Mutational analysis of an antibody against a helix-turn-helix protein

The target is a helix-turn-helix domain-containing protein from Burkholderiales. The site comprises its amino terminus, a glycine-rich turn and a nearby helix with exposed polar side chains.

Target sequence: MNPLEAAISAIGGVGKLAEAIGVGQSAVSNWRARGTTPDAAYCVAIERATSGAVSRRDLRPDDWHLIWPELTASTKSEVA

Starting antibody Fv: VH: QVQLVQSGAEVKKPGASVKVSCKASGYTFTKYLMHWVRQAPGQGLEWMGEIDPKDGDTNYNEKFKSRVTMTRDTSTSTVYMELSSLRSEDTAVYYCARASDDDELALWGQGTTVTVSS VL: DIQMTQSPSSLSASVGDRVTITCRASQGIYNVLAWYQQKPGKAPKLLIYSASSLQTGVPSRFSGSGSGTDFTFTISSLQPEDIATYYCQQERSFPYTFGQGTKLEIK

Here is the predicted structure of the unmutated complex.
């Protein structure tokens, strides 16, 4: 249930995910091996690359609402 | 022909340094991480560290961190591993191994034997 | 550091036998585990990645399973050319670590 591992699996590998989001393979490998959270911009890129299967909220559960406060309003107003 | 070709065998005295090269060919050198793994005679495999050829970023096994330096030369598609303050227990075969898209070590060099003896 | 413990350290089996090797991680590594085969004087060769995925060109008699901390490598019908030492390796956390190896011999 680790969201980074889910994204890696969805794209087909660390290197393929790195390519899809425009970073070197070491960036994705380091997130995994160091247990670090991708920066906000890369969370958006991962969400896009996985077609929403892994969201930026999944990737940053503790602080997504501080980074993207517009999502809390959007989520509550949804489609209205 | 995707391959990794390593420099030749080395014989060193205790206290010296050794620098092993690993030349990559047949693929985009900067696309994949390069790892170094060693194996002492009759022993198992030991991960020493890795380098990203794109920007030279490294991750070292803490065991070797004070004595190991990994570098690369993108103009020759070559990575290097230098181990200093050699001791007899550093006698081993040293392998470079390239990561694949899944970070597993799918492509290995032929190995470089380093012998440290008085 | 994540310690990888293989079992057994060595075994002998007959051609045609089913061979099972286990690998235990000291903490959870999801499925971030690979199995390597090494013949004397040669570099290791990747057989299995992501715990259960077969590397291209590897015979289907080789397989892997497991997740978390407990992993199994199986040769469904041992062949003479399978004499080797087998290693598991985790790449979940630095430093990456190998099991101590399992030496497989033919009786």

Heavy- and light-chain residues carry the prefixes H: and L:, target residues carry none, and numbering is sequential along each chain. All structures and binding outcomes are predictions, untested by experiment. Each design is built on and compared with the best so far, called the reference.

H:Ala99→Gly + H:Asp103→Thr + L:Tyr30→Asp + L:Arg92→Tyr is expected to weaken the complex greatly. In the reference, H:Asp103 rests against Val14, L:Tyr30 against Asn2 and Glu5, and L:Arg92 hydrogen-bonds to the Arg32 backbone. The variant has no reliable pose. An aspartate beside Glu5 may be repelled, but no single mutation can be blamed.

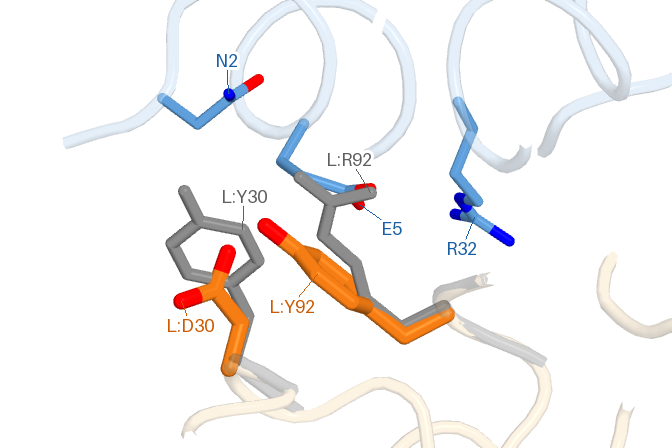
L:Arg92→Tyr and L:Tyr30→Asp on the earlier pose near Asn2, Glu5 and Arg32, with old side chains gray, new ones orange and target residues blue. In every panel, a dashed line is a polar contact in that particular model; the text follows the consensus of the predictions, so the two can differ.

H:Asp102→Asn would seem to leave predicted affinity higher. The aspartate grazes Gly12, Gly13, Val14 and Arg32, and the asparagine also brushes Ile8. A neutral amide of similar size probably costs less to shield from water beside this glycine-rich turn. This design becomes the reference.

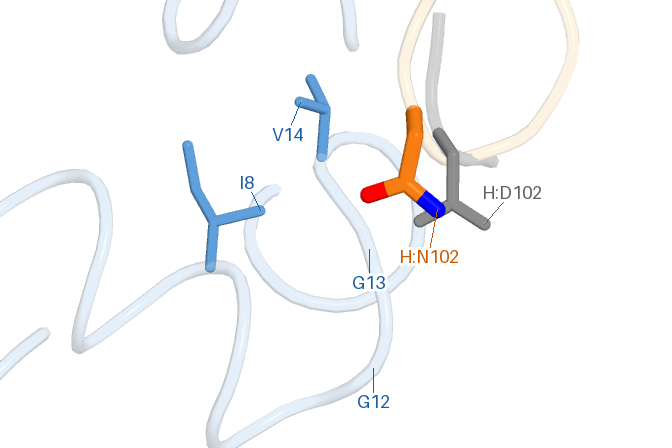
H:Asp102→Asn beside Ile8, Gly12, Gly13 and Val14.

Compared with the reference, H:Leu33→Trp + L:Asn31→Phe + L:Ser93→Asp + L:Phe94→Asp shows a large loss of computed affinity. H:Leu33 originally lies against Gln25 and Ser26, while L:Phe94 covers Ala33 and Arg34. Crowding at the former position or loss of the ring at the latter could explain why no dependable complex emerges.

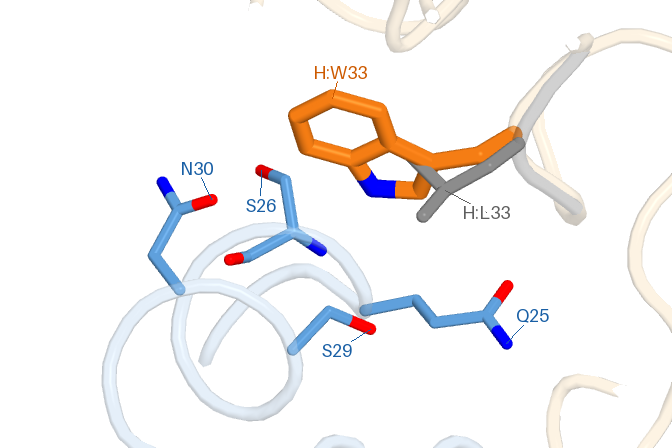
H:Leu33→Trp on the earlier pose, with Gln25, Ser26, Ser29 and Asn30.

The outcome of H:Asp52→Ile + H:Lys54→Glu + L:Glu91→Gln + L:Arg92→Tyr is a large gain in predicted binding. H:Ile52 stays against Ser26 without the aspartate's hydrogen bonds. L:Tyr92 exchanges the bond to the Arg32 backbone for one to Asn2 and leans on Glu5, so this tyrosine alone is unlikely to explain the first design's loss. The other two positions make little or no contact.

Elsewhere, H:Asp57 gains a salt bridge with Arg34, and H:Asn102 and L:Tyr30 bond to the backbones of Val14 and Asn2, respectively. H:Leu33 loses its packing against Gln25, and H:Asp101 its backbone bond to Val14. The credit cannot be divided, and all four mutations are carried forward.

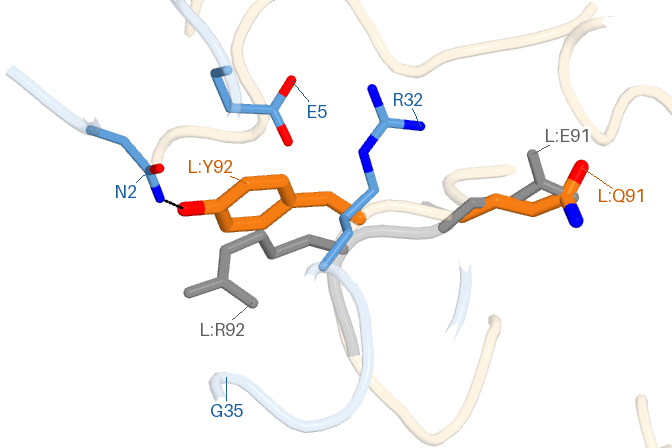
L:Arg92→Tyr and L:Glu91→Gln, with Asn2, Glu5, Arg32 and Gly35.

For H:Asn102→Asp + H:Asp103→Ser, modelled affinity is far lower than the reference's. H:Asn102 had bonded to the Val14 backbone, and H:Asp103 to Gln25 and Ser29. The variant, which cannot be placed reliably, undoes an earlier gain, and serine may be too short to bridge those two partners.

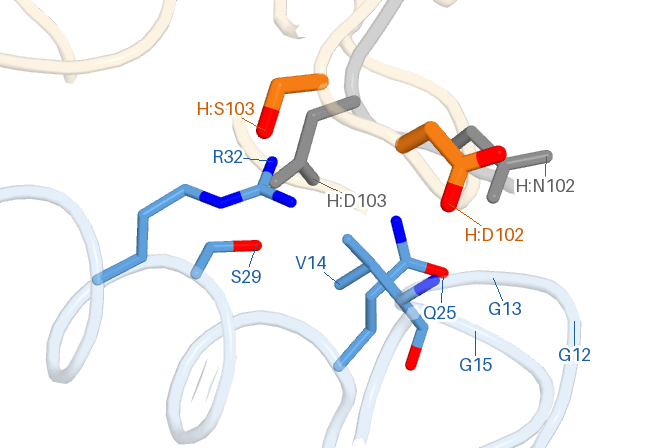
H:Asn102→Asp + H:Asp103→Ser on the earlier pose, with Val14, Gln25 and Ser29.

H:Ile52→Thr + H:Asp57→Ser + H:Asn102→Gln + L:Tyr96→Ala is predicted to bind much more weakly than the reference. The replaced residues engage Ser26, Arg34, Val14 and Ala33, respectively. The new pose is uncertain, but removing a salt bridge and trimming two packing side chains plausibly takes away too much support.

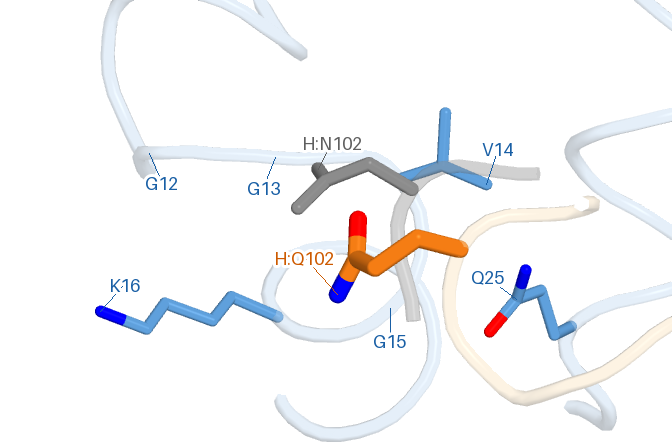
H:Asn102→Gln near Gly13, Val14, Gly15 and Gln25.

H:Asp57→Leu + L:Ser93→Arg is expected to strengthen the complex. Whereas the serine only skims Ala33, L:Arg93 hydrogen-bonds to the Arg32 backbone and lies against Gly35, and H:Glu50 gains a bond to Asn30. Arginine may suit the exposed carbonyls at this helix end. These gains apparently outweigh losing the Arg34 salt bridge and the bond from L:Tyr30 to Asn2. Both mutations enter the reference, although H:Leu57 makes no lasting contact.

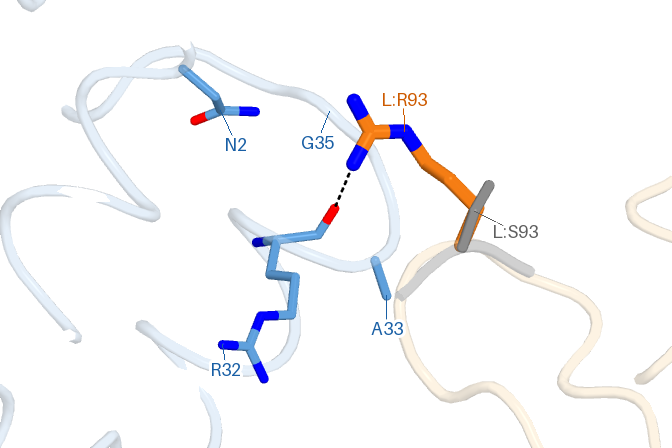
L:Ser93→Arg with Asn2, Arg32, Ala33 and Gly35.

H:Asp101→Thr appears to leave computed affinity far lower. The aspartate uses its backbone to bond to Gly15 and Gln25, yet replacing its side chain leaves no convincing pose. Branching close to the main chain may disfavor the loop shape those bonds require.

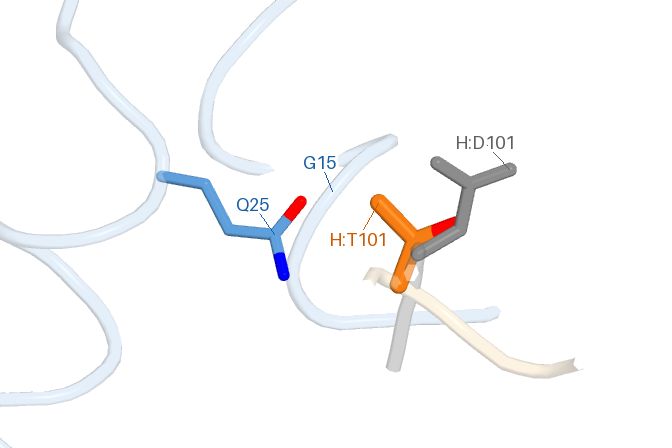
H:Asp101→Thr on the earlier pose, beside Gly15 and Gln25.

Relative to the reference, H:Asp103→Tyr + L:Phe94→Val shows a steep loss of predicted affinity. No trustworthy geometry results. Tyrosine may not fit where aspartate meets Val14, Gln25 and Ser29, and valine offers Ala33 and Arg34 less surface than phenylalanine does.

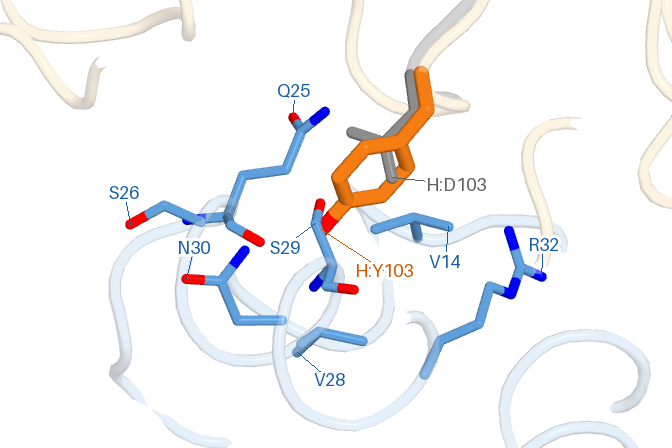
H:Asp103→Tyr on the earlier pose, among Val14, Gln25, Ser29 and Arg32.

The result of H:Ile52→His + L:Tyr92→Arg is a large loss of modelled binding. Histidine still touches Ser26, while arginine replaces the tyrosine's bond to Asn2 and packing against Glu5 with a salt bridge to Glu5. H:Glu50 also loses Asn30. An exposed charge pair seemingly cannot repay these combined changes.

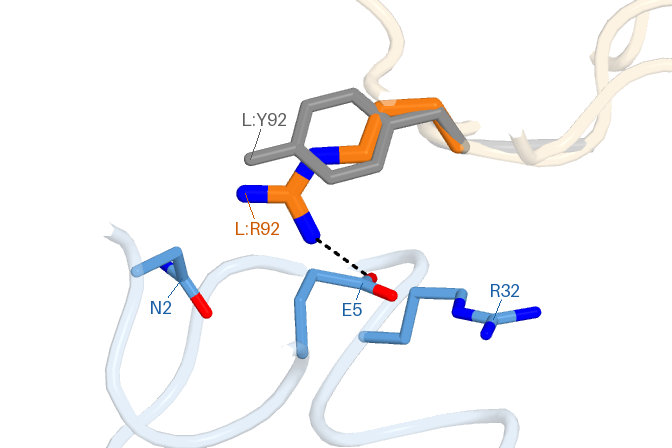
L:Tyr92→Arg with Asn2, Glu5 and Arg32.

With H:Asn59→Pro, predicted affinity falls far below the reference's. The asparagine hydrogen-bonds to Asn30 and Arg34. Proline has no polar side chain to do so and may distort the local backbone, either of which could account for the unresolved pose.

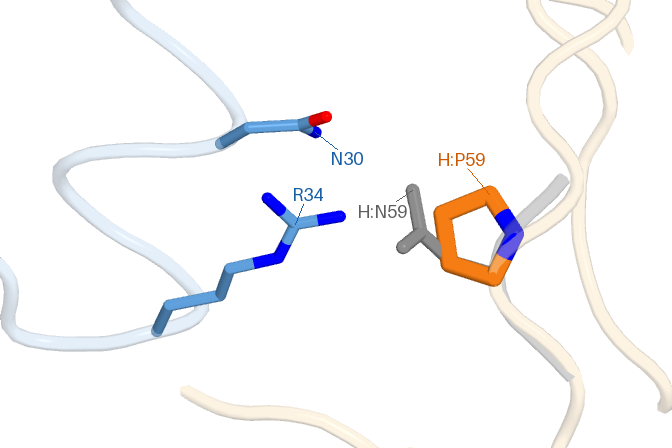
H:Asn59→Pro on the earlier pose, beside Asn30 and Arg34.

H:Asp101→Glu + H:Asn102→Glu + L:Tyr30→Asn + L:Phe94→Asp is predicted to show much weaker binding. It alters the loop that bonds to Val14, Gly15 and Gln25 and removes the rings lying on Asn2, Glu5, Ala33 and Arg34. No clear pose remains. The renewed negative charge at H:102 may contribute, consistent with the earlier preference for asparagine over aspartate.

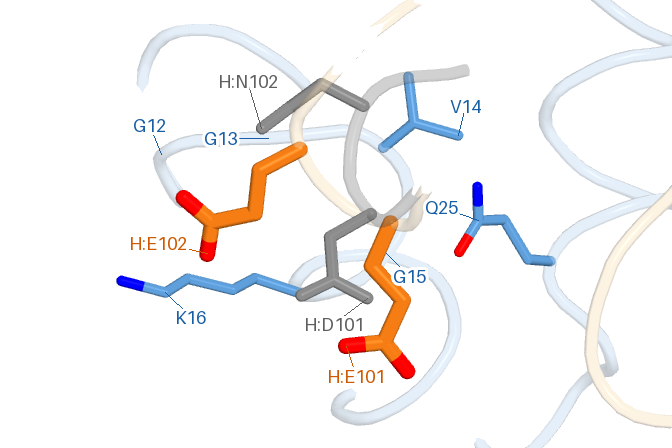
H:Asn102→Glu and H:Asp101→Glu on the earlier pose, with Val14, Gly15, Lys16 and Gln25.

H:Tyr32→Asn + H:Leu33→Ser + H:Glu50→Asn + H:Ile52→Tyr is expected to weaken the complex. H:Tyr52 keeps the Ser26 contact and adds packing and a hydrogen bond with Asn30, while H:Asn32, like the tyrosine before it, merely grazes Gln25. However, H:Ser33 no longer holds Ser26, nor H:Asn50 Asn30, so the new ring perhaps compensates only in part.

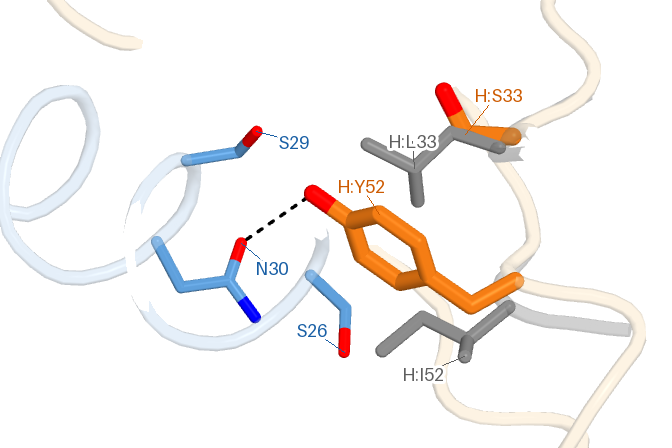
H:Ile52→Tyr and H:Leu33→Ser, with Ser26, Ser29 and Asn30.

It would seem that L:Val32→Glu leaves predicted affinity far lower. Valine sits against the target's Arg32, and although glutamate could in principle pair with that residue, no credible complex is found. The position probably needs compact nonpolar packing, and nearby Glu5 may repel another acid.

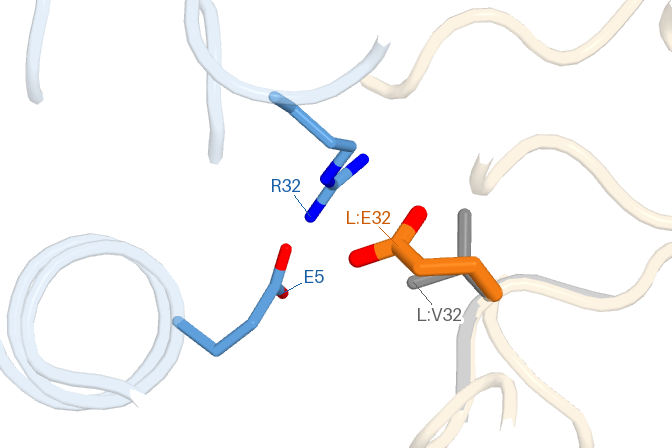
L:Val32→Glu on the earlier pose, near the target's Glu5 and Arg32.

Against the reference, H:Asp103→Arg + L:Tyr96→Val shows a large drop in computed affinity. A long cation replaces the short acid bonded to Gln25 and Ser29, and the ring against Ala33 disappears. Either change could be why the binding mode becomes uncertain.

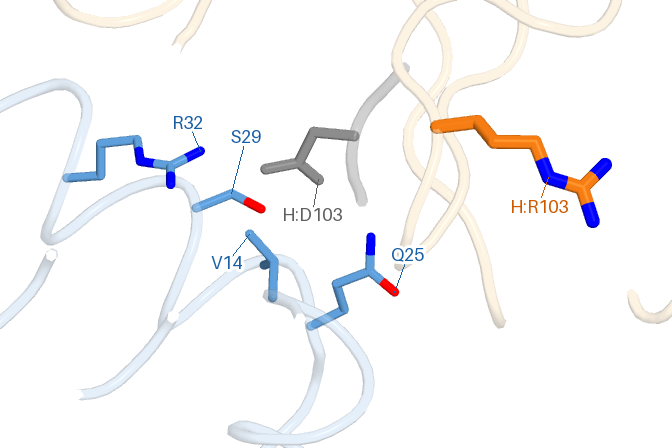
H:Asp103→Arg on the earlier pose, with Val14, Gln25, Ser29 and Arg32.

The outcome of H:Asp101→Pro is a severe loss of predicted binding. Proline removes the backbone amide hydrogen at a residue whose main chain bonds to Gly15 and Gln25, and the variant finds no settled pose. As with threonine, altered loop geometry is a likely cause.

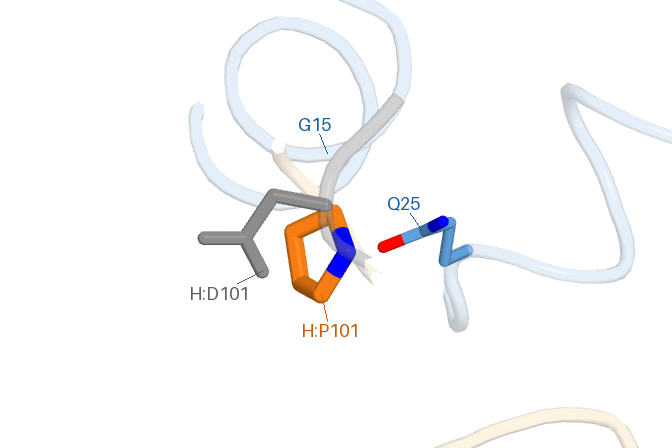
H:Asp101→Pro on the earlier pose, beside Gly15 and Gln25.

For H:Tyr32→His + L:Tyr92→Asp, modelled affinity is far lower than the reference's. H:Tyr32 has only a glancing contact with Gln25, whereas L:Tyr92 engages Asn2 and Glu5. Placing an acid beside Glu5 is the likelier cause, though without a reliable pose or separate variants this remains an inference.

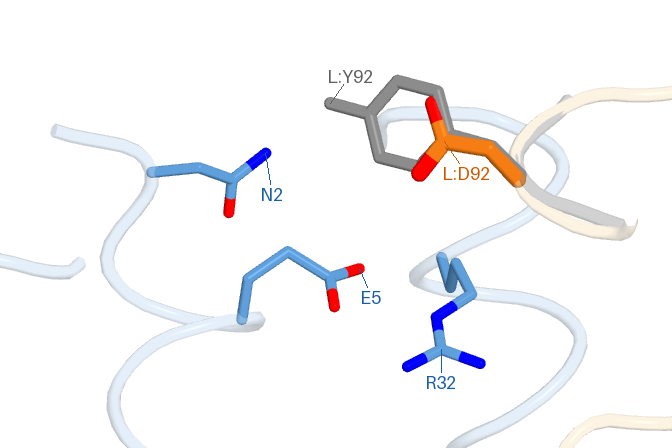
L:Tyr92→Asp on the earlier pose, with Asn2, Glu5 and Arg32.

The best design overall carries H:Asp52→Ile + H:Lys54→Glu + H:Asp57→Leu + H:Asp102→Asn + L:Glu91→Gln + L:Arg92→Tyr + L:Ser93→Arg. It is predicted to bind far better than the starting antibody, through a confidently modelled interface.

Final sequence: VH: QVQLVQSGAEVKKPGASVKVSCKASGYTFTKYLMHWVRQAPGQGLEWMGEIIPEDGLTNYNEKFKSRVTMTRDTSTSTVYMELSSLRSEDTAVYYCARASDNDELALWGQGTTVTVSS VL: DIQMTQSPSSLSASVGDRVTITCRASQGIYNVLAWYQQKPGKAPKLLIYSASSLQTGVPSRFSGSGSGTDFTFTISSLQPEDIATYYCQQQYRFPYTFGQGTKLEIK

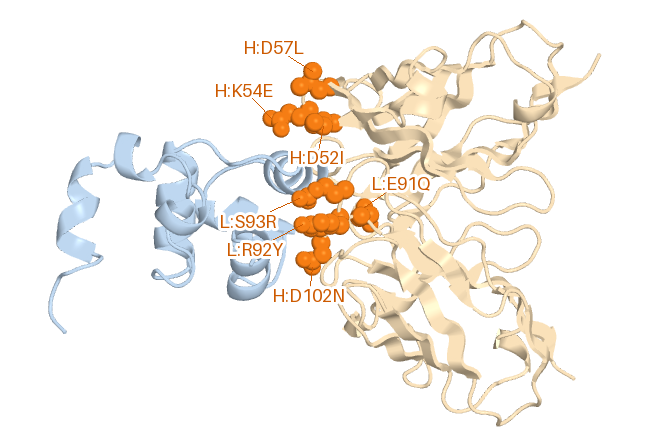
The final complex, with the target pale blue, the binder pale orange and side chains that differ from the start as orange spheres.

The predictions favor a heavy-chain CDR3 whose backbone at H:Ser100 and H:Asp101 meets Gln25 and Gly15, followed by a neutral amide at H:102 for the Val14 backbone and a short acid at H:103 for Gln25 and Ser29. Along the target helix, they favor aliphatic H:Leu33 and H:Ile52 against Ser26, with polar H:Glu50 and H:Asn59 bonding to Asn30, the latter also to Arg34. The preferred light chain presents aromatic rings at L:30 and L:92 to Asn2 and Glu5, and at L:94 and L:96 to Ala33, with a small nonpolar residue at L:32 and arginine at L:93 reaching the helix end. Many of these preferences rest on combined mutations. The changes most clearly disfavored, each tested alone, are threonine or proline at H:101, proline at H:59 and glutamate at L:32, while combined designs also argue against replacing the light chain's contact rings with acids.